Researcher: The target is a predicted Fe-S-cluster oxidoreductase from Prochlorococcaceae.

Target sequence: MAAQKLRWQCIRACGACCRLAPHERVEALQALSKEQTIQYLRLVADDGWCRFYNKSMKTCTIYNQRPDFCNVKNLLSIFKLDNTSIDTVAIMSCRQHIRSIYGGRSQVLKRFEHTLRSNST

Starting binder: NNDGASERLRRALIIAQVVQFINFLLRRIRELRRAGRSASRLRAIRRFQRLLRAARRFLRRLQ

Modeller: All structures and changes in binding discussed here are computed predictions, unconfirmed by measurement.

Researcher: The first variant changes the binder's D to S at position 3 and N to R at position 23. Neither old residue has assignable contacts, since the starting binder has no reliable placement. What happens?

Modeller: It is expected to be a stronger binder and becomes the parent sequence. R23, on the first helix, forms a salt bridge with target E27, while S3 makes no lasting contact. The charge pair may help position the helix.

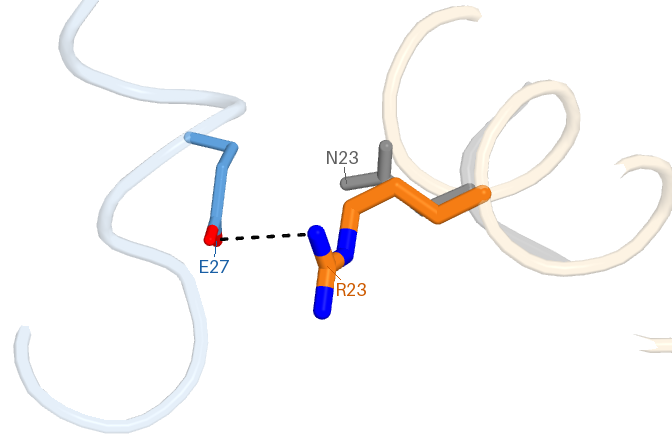
N to R at position 23 beside target E27, with the old side chain gray, the new one orange and target residues blue. Throughout, dashed lines are the polar contacts of just the one model drawn; some don't hold up in repeat predictions, and the text doesn't count them.

Researcher: Next come I to T at position 14, Q to R at position 20 and R to H at position 23. The old residues touch target F69, R25 and E27, respectively.

Modeller: A much weaker binder is expected, with no dependable placement. Losing both hydrophobic packing and the salt bridge could explain it.

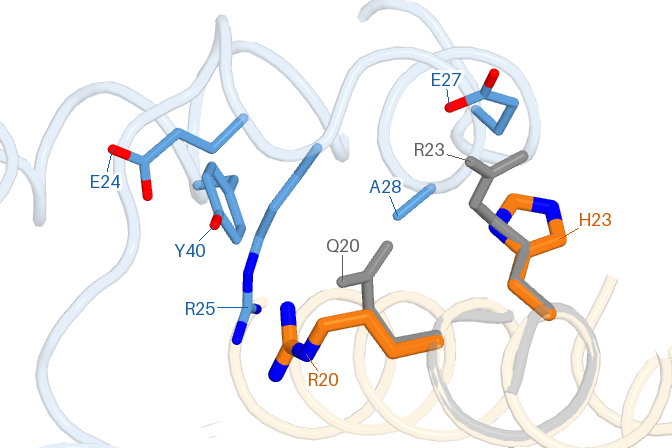
Q to R at position 20 and R to H at position 23, overlaid on the parent pose near target R25 and E27.

Researcher: What about N to D at position 2 and R to E at position 8? Binder N2 has no steady partner, and R8 pairs with target E35.

Modeller: This variant is expected to be a stronger binder, and both mutations carry forward. E8 hydrogen-bonds to target Q36, while D2 stays free. That exchange of contacts does not clearly explain the gain.

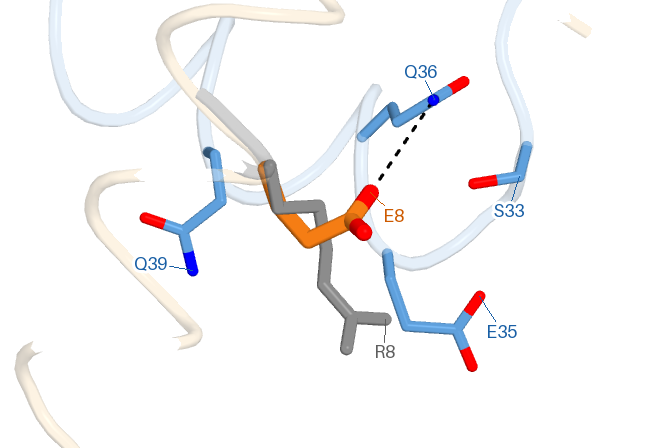
R to E at position 8 near target E35 and Q36.

Researcher: Take I to Y at position 14 and Q to L at position 63. I14 rests against target P67 and F69, and Q63 hydrogen-bonds to the backbone of target A31.

Modeller: The prediction is a much weaker binder, without a settled pose. Tyrosine may be too bulky here, and leucine's side chain cannot keep the hydrogen bond.

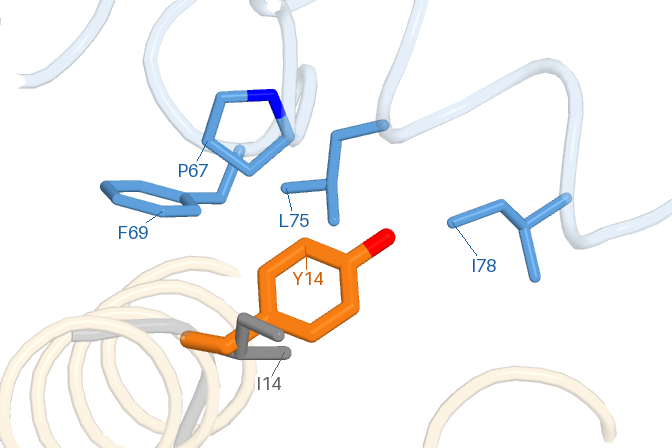
I to Y at position 14 near target P67 and F69.

Researcher: And I to H at position 15 with Q to W at position 17? I15 touches target A31 and L32. Q17 contacts target C70 and L75 and hydrogen-bonds to the backbone at F69 and C70.

Modeller: That pair is expected to make a much weaker binder. It cannot be placed reliably, perhaps because polar histidine suits the hydrophobic patch poorly, though the two effects are not separated.

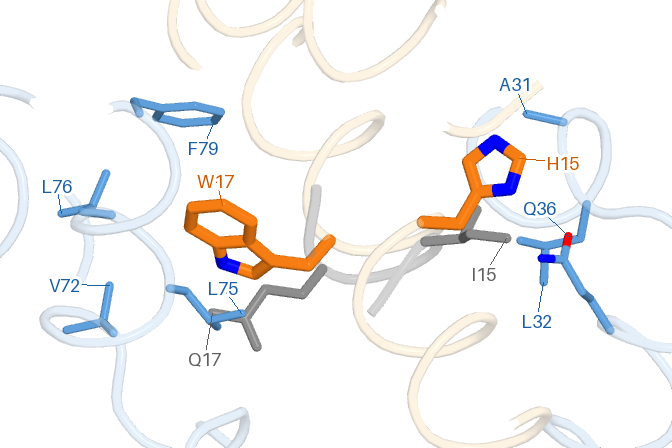
I to H at position 15 and Q to W at position 17 near target A31, L32 and L75.

Researcher: Now I to L at position 15 and I to M at position 22. I15 lies against target A31 and L32, while I22 has no regular contact.

Modeller: This is expected to be a much stronger binder, and it becomes the parent sequence. The pose shifts: L15 meets target Q36 and Q39, and M22 takes over target A31. Binder A12 moves from target L32 to L43, and binder A16 gains target L20 and Y40. The new side-chain shapes probably let the helix seat more snugly.

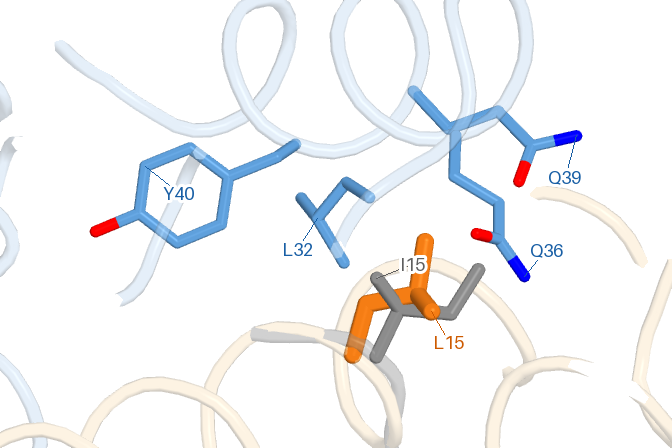
I to L at position 15 near target Q36 and Q39, with the old binder overlaid on the new pose.

Researcher: How about L to V at position 13 and A to M at position 55? L13 sits among target L43, I62, R66, P67 and C70. A55, on the second helix, touches target F79.

Modeller: The expected result is a much weaker binder. The pose moves, with V13 reaching only target F69 and M55 still on F79. Valine may be too short to fill leucine's pocket.

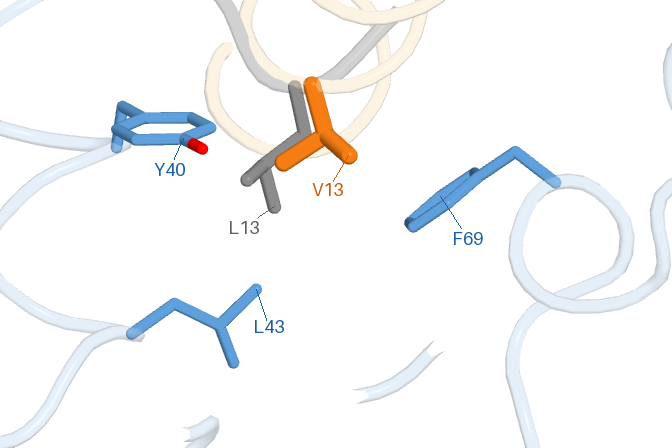
L to V at position 13 near target L43 and F69, with the old binder overlaid on the new pose.

Researcher: Consider R to I at position 10, V to Y at position 18 and A to L at position 55. The originals touch target P67, L75 and F79, respectively.

Modeller: Predicted binding is about the same, so the parent sequence stays. I10 meets target R66 and F69, Y18 adds target I78 and a hydrogen bond to the L75 backbone, and L55 keeps F79. Losses elsewhere may offset the gains.

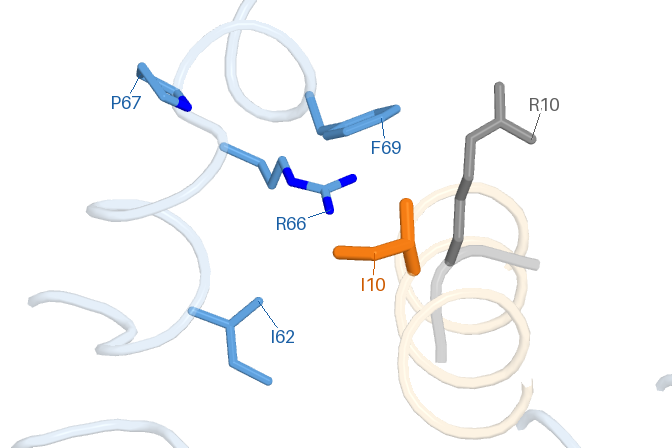
R to I at position 10 near target R66, P67 and F69.

Researcher: What of D to N at position 2 and L to I at position 15? D2 has no stable contact, and L15 touches target Q36 and Q39.

Modeller: These reversions are expected to give a much weaker binder. I15 returns to target A31 and L32, and the shifted helix loses the packing that binder A12 and A16 had gained. Since N2 stays free, the branching at position 15 probably governs the seating.

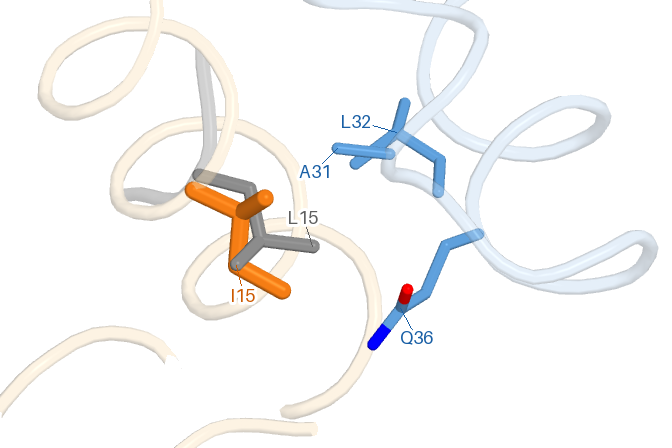
L to I at position 15 near target A31 and L32, with the old binder overlaid on the new pose.

Researcher: Next are Q to M at position 20 and A to E at position 55. Q20 hydrogen-bonds to target R25 and the backbone of target A16, C17 and R19, and touches H97. A55 contacts target F79.

Modeller: A much weaker binder is predicted, and no convincing pose emerges. Putting a charge against F79 may be costly, and methionine may not compensate for glutamine's hydrogen bonds.

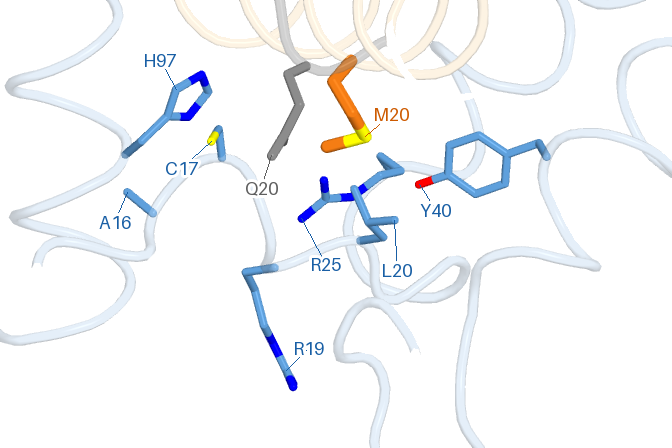
Q to M at position 20, overlaid on the parent pose near target C17, R25 and H97.

Researcher: Suppose we have E to F at position 8, Q to R at position 20 and R to K at position 27. E8 pairs with target R42, Q20 has those hydrogen bonds, and R27 touches target Q96.

Modeller: Expected binding is essentially unchanged, and none is kept. F8 leans on target R42, R20 on C17 and H97, and K27 on Q96. Packing can apparently stand in for some polar contacts.

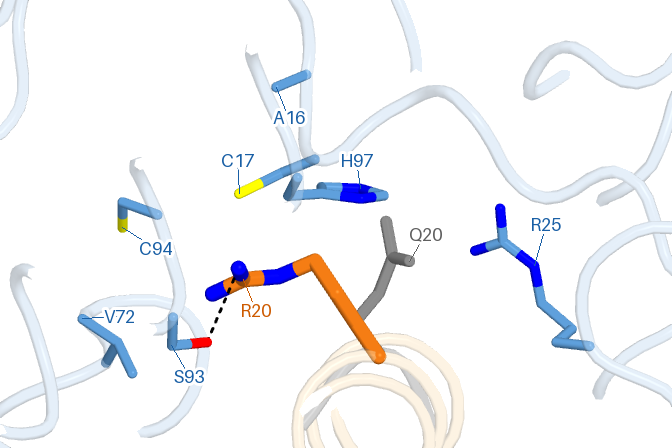
Q to R at position 20 near target C17 and H97.

Researcher: Then L to M at position 13, F to Y at position 21 and R to N at position 30? L13 fills the pocket by target L43 and I62, F21 touches target L76, F79 and V89, and R30 pairs with target E27.

Modeller: This one is expected to be a much weaker binder, with its placement uncertain. Two hydrophobic contacts are altered and a salt bridge is removed, so any of the three could contribute.

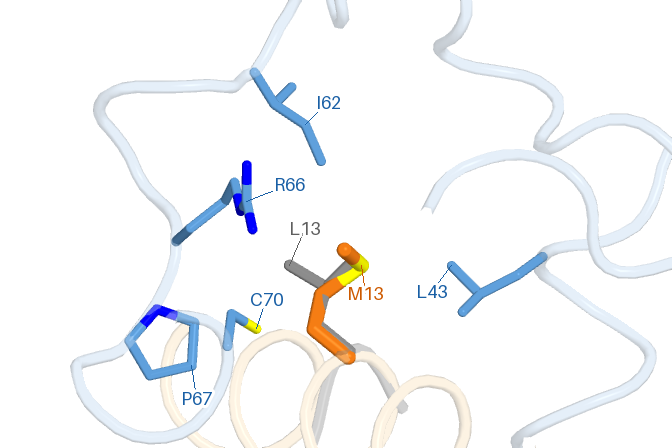
L to M at position 13, overlaid on the parent pose near target L43 and I62.

Researcher: Another variant has Q to W at position 17, F to W at position 48 and Q to H at position 63. Q17 hydrogen-bonds to the target C70 backbone and touches L75, F48 grazes target M92, and Q63 hydrogen-bonds to target Q36.

Modeller: Neither a stronger nor a weaker binder is expected, so the parent sequence stands. W17 contacts target V72 and L75, W48 contacts target V89 and M92, and H63 disengages. Extra hydrophobic packing may balance the lost hydrogen bonds.

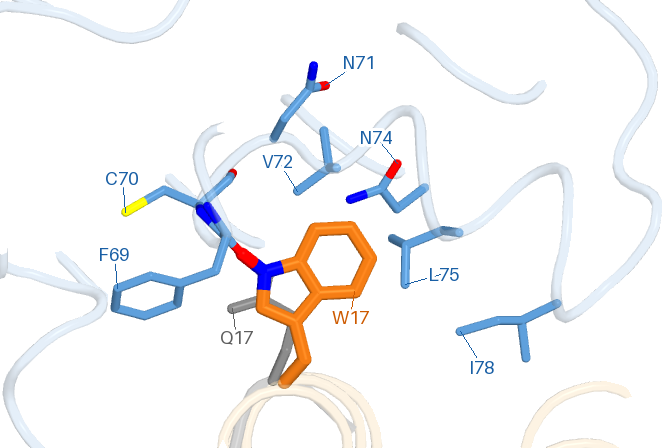
Q to W at position 17 near target V72 and L75.

Researcher: What follows from Q to D at position 20 and L to V at position 59? Q20 has its hydrogen-bond network, while L59 touches target A31 and L32 and bonds through its backbone to Q36.

Modeller: It is expected to be a much weaker binder. D20 forms a salt bridge with target R25, but the pose shifts and V59 loses contact. The shorter side chains probably cannot maintain the earlier seating.

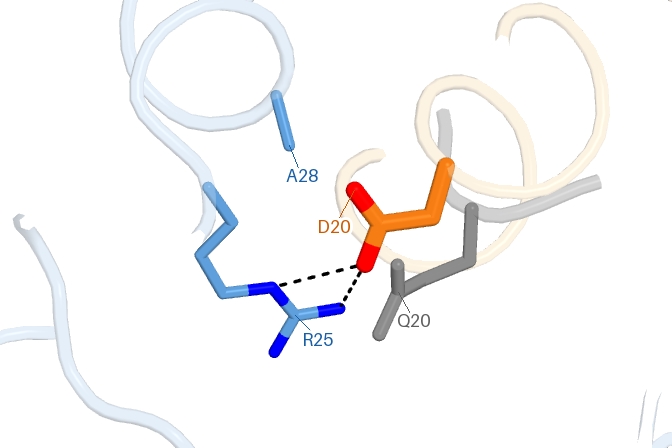
Q to D at position 20 near target R25 and A28, with the old binder overlaid on the new pose.

Researcher: And E to K at position 8 with Q to H at position 17? E8 pairs with target R42, and Q17 contacts target C70 and L75.

Modeller: The prediction is a comparable binder, which is not carried forward. K8 has no steady partner, and H17 lies against target C17 and C70. The R42 salt bridge seems dispensable.

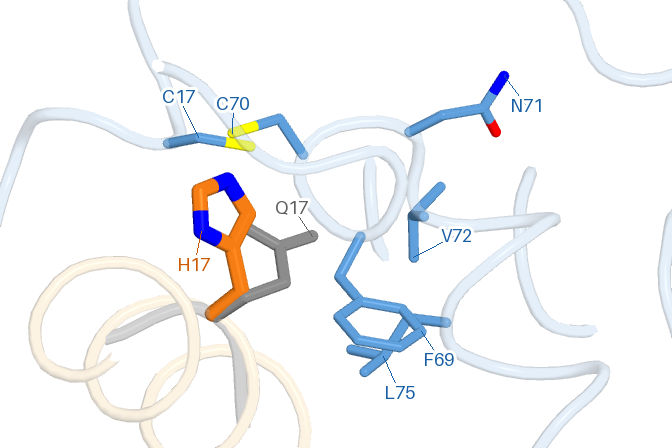
Q to H at position 17 near target C17 and C70.

Researcher: Take Q to F at position 20, A to Q at position 54 and R to K at position 56. Q20 bonds to target R25 and the backbone around C17, A54 touches target F79, and R56 brushes target A31.

Modeller: A stronger binder is expected, and this becomes the parent sequence. F20 fits against target A16, C17 and H97, with a backbone hydrogen bond to H97. Q54 keeps target F79, touches K80 and hydrogen-bonds to its backbone, while K56 settles on target A31. Added packing on both helices may share the credit.

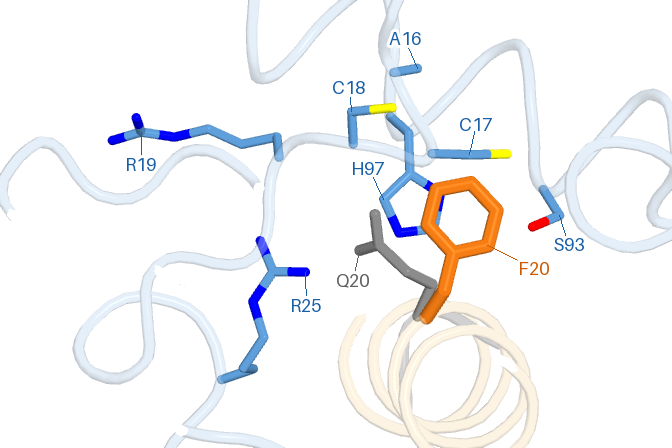
Q to F at position 20 near target A16, C17 and H97.

Researcher: How about F to Y at position 21 and R to N at position 47? F21 contacts target L76, F79 and V89, and R47 hydrogen-bonds to target T84.

Modeller: That variant is expected to be a weaker binder. Y21 keeps the same neighbours, but N47 loses target T84. Either the missing bond or a hydroxyl in hydrophobic surroundings could be responsible.

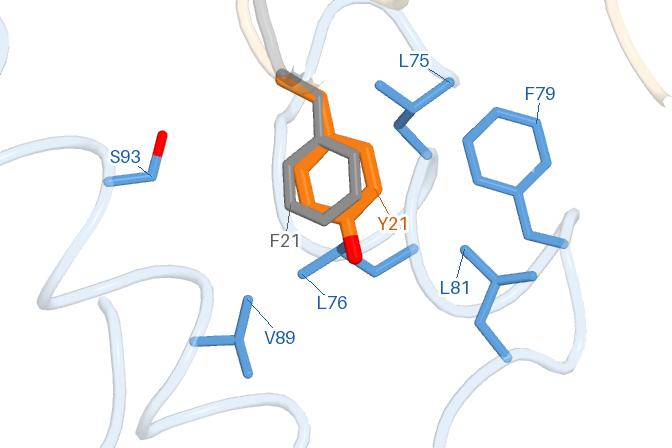
F to Y at position 21 near target L76, F79 and V89.

Researcher: And R to Y at position 23 with R to F at position 47? R23 touches target R25 and H97 and hydrogen-bonds to S100 and the E24 backbone. R47 bonds to target T84.

Modeller: The expectation is a weaker binder. Y23 still touches target R25 and H97, and F47 meets target L81 and V89, but the arginines' hydrogen bonds disappear. Those apparently outweigh any relief from removing a positive charge beside R25.

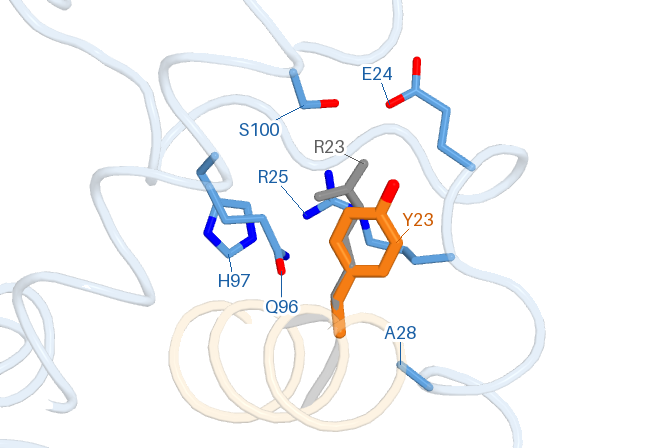
R to Y at position 23 near target E24, R25, H97 and S100.

Researcher: Which design comes out best, and what does this target want?

Modeller: The best is the parent sequence that acquired F20, Q54 and K56, retaining D2, S3, E8, L15, M22 and R23. It is expected to be a much stronger binder than the start.

Final binder: NDSGASEELRRALILAQVVFFMRFLLRRIRELRRAGRSASRLRAIRRFQRLLRQAKRFLRRLQ

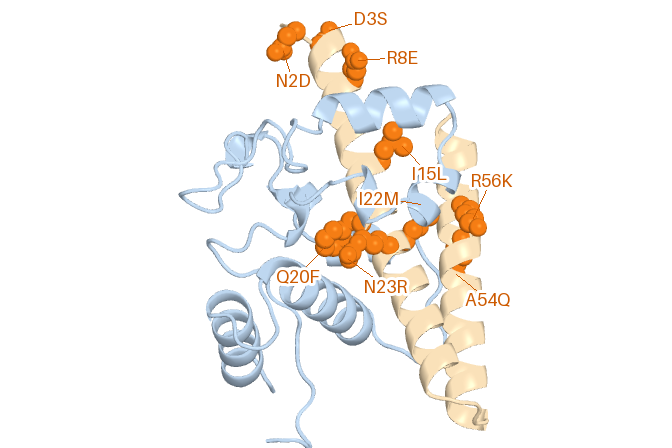
The final complex, with the target pale blue, the binder pale orange and side chains that differ from the start as orange spheres.

Modeller: The predictions favor a hydrophobic face on the first helix: L13 against target L43 and I62, L15 against Q36 and Q39, F20 against C17 and H97, F21 against L76, F79 and V89, and M22 against A28 and A31. On the second helix, they favor Q54 and a nonpolar residue 55 beside target F79, with L59 on target A31 and L32. Around that core, they favor binder arginines at 23, 30 and 47, reaching target S100, E27 and T84, respectively. Binder positions 8 and 17 look more permissive.

Because every variant combines mutations, individual preferences remain inferences. Still, the predictions argue against beta-branched residues at binder positions 13, 15 and 59, acidic residues at 20 and 55, tyrosine at 21, and giving up those three arginines.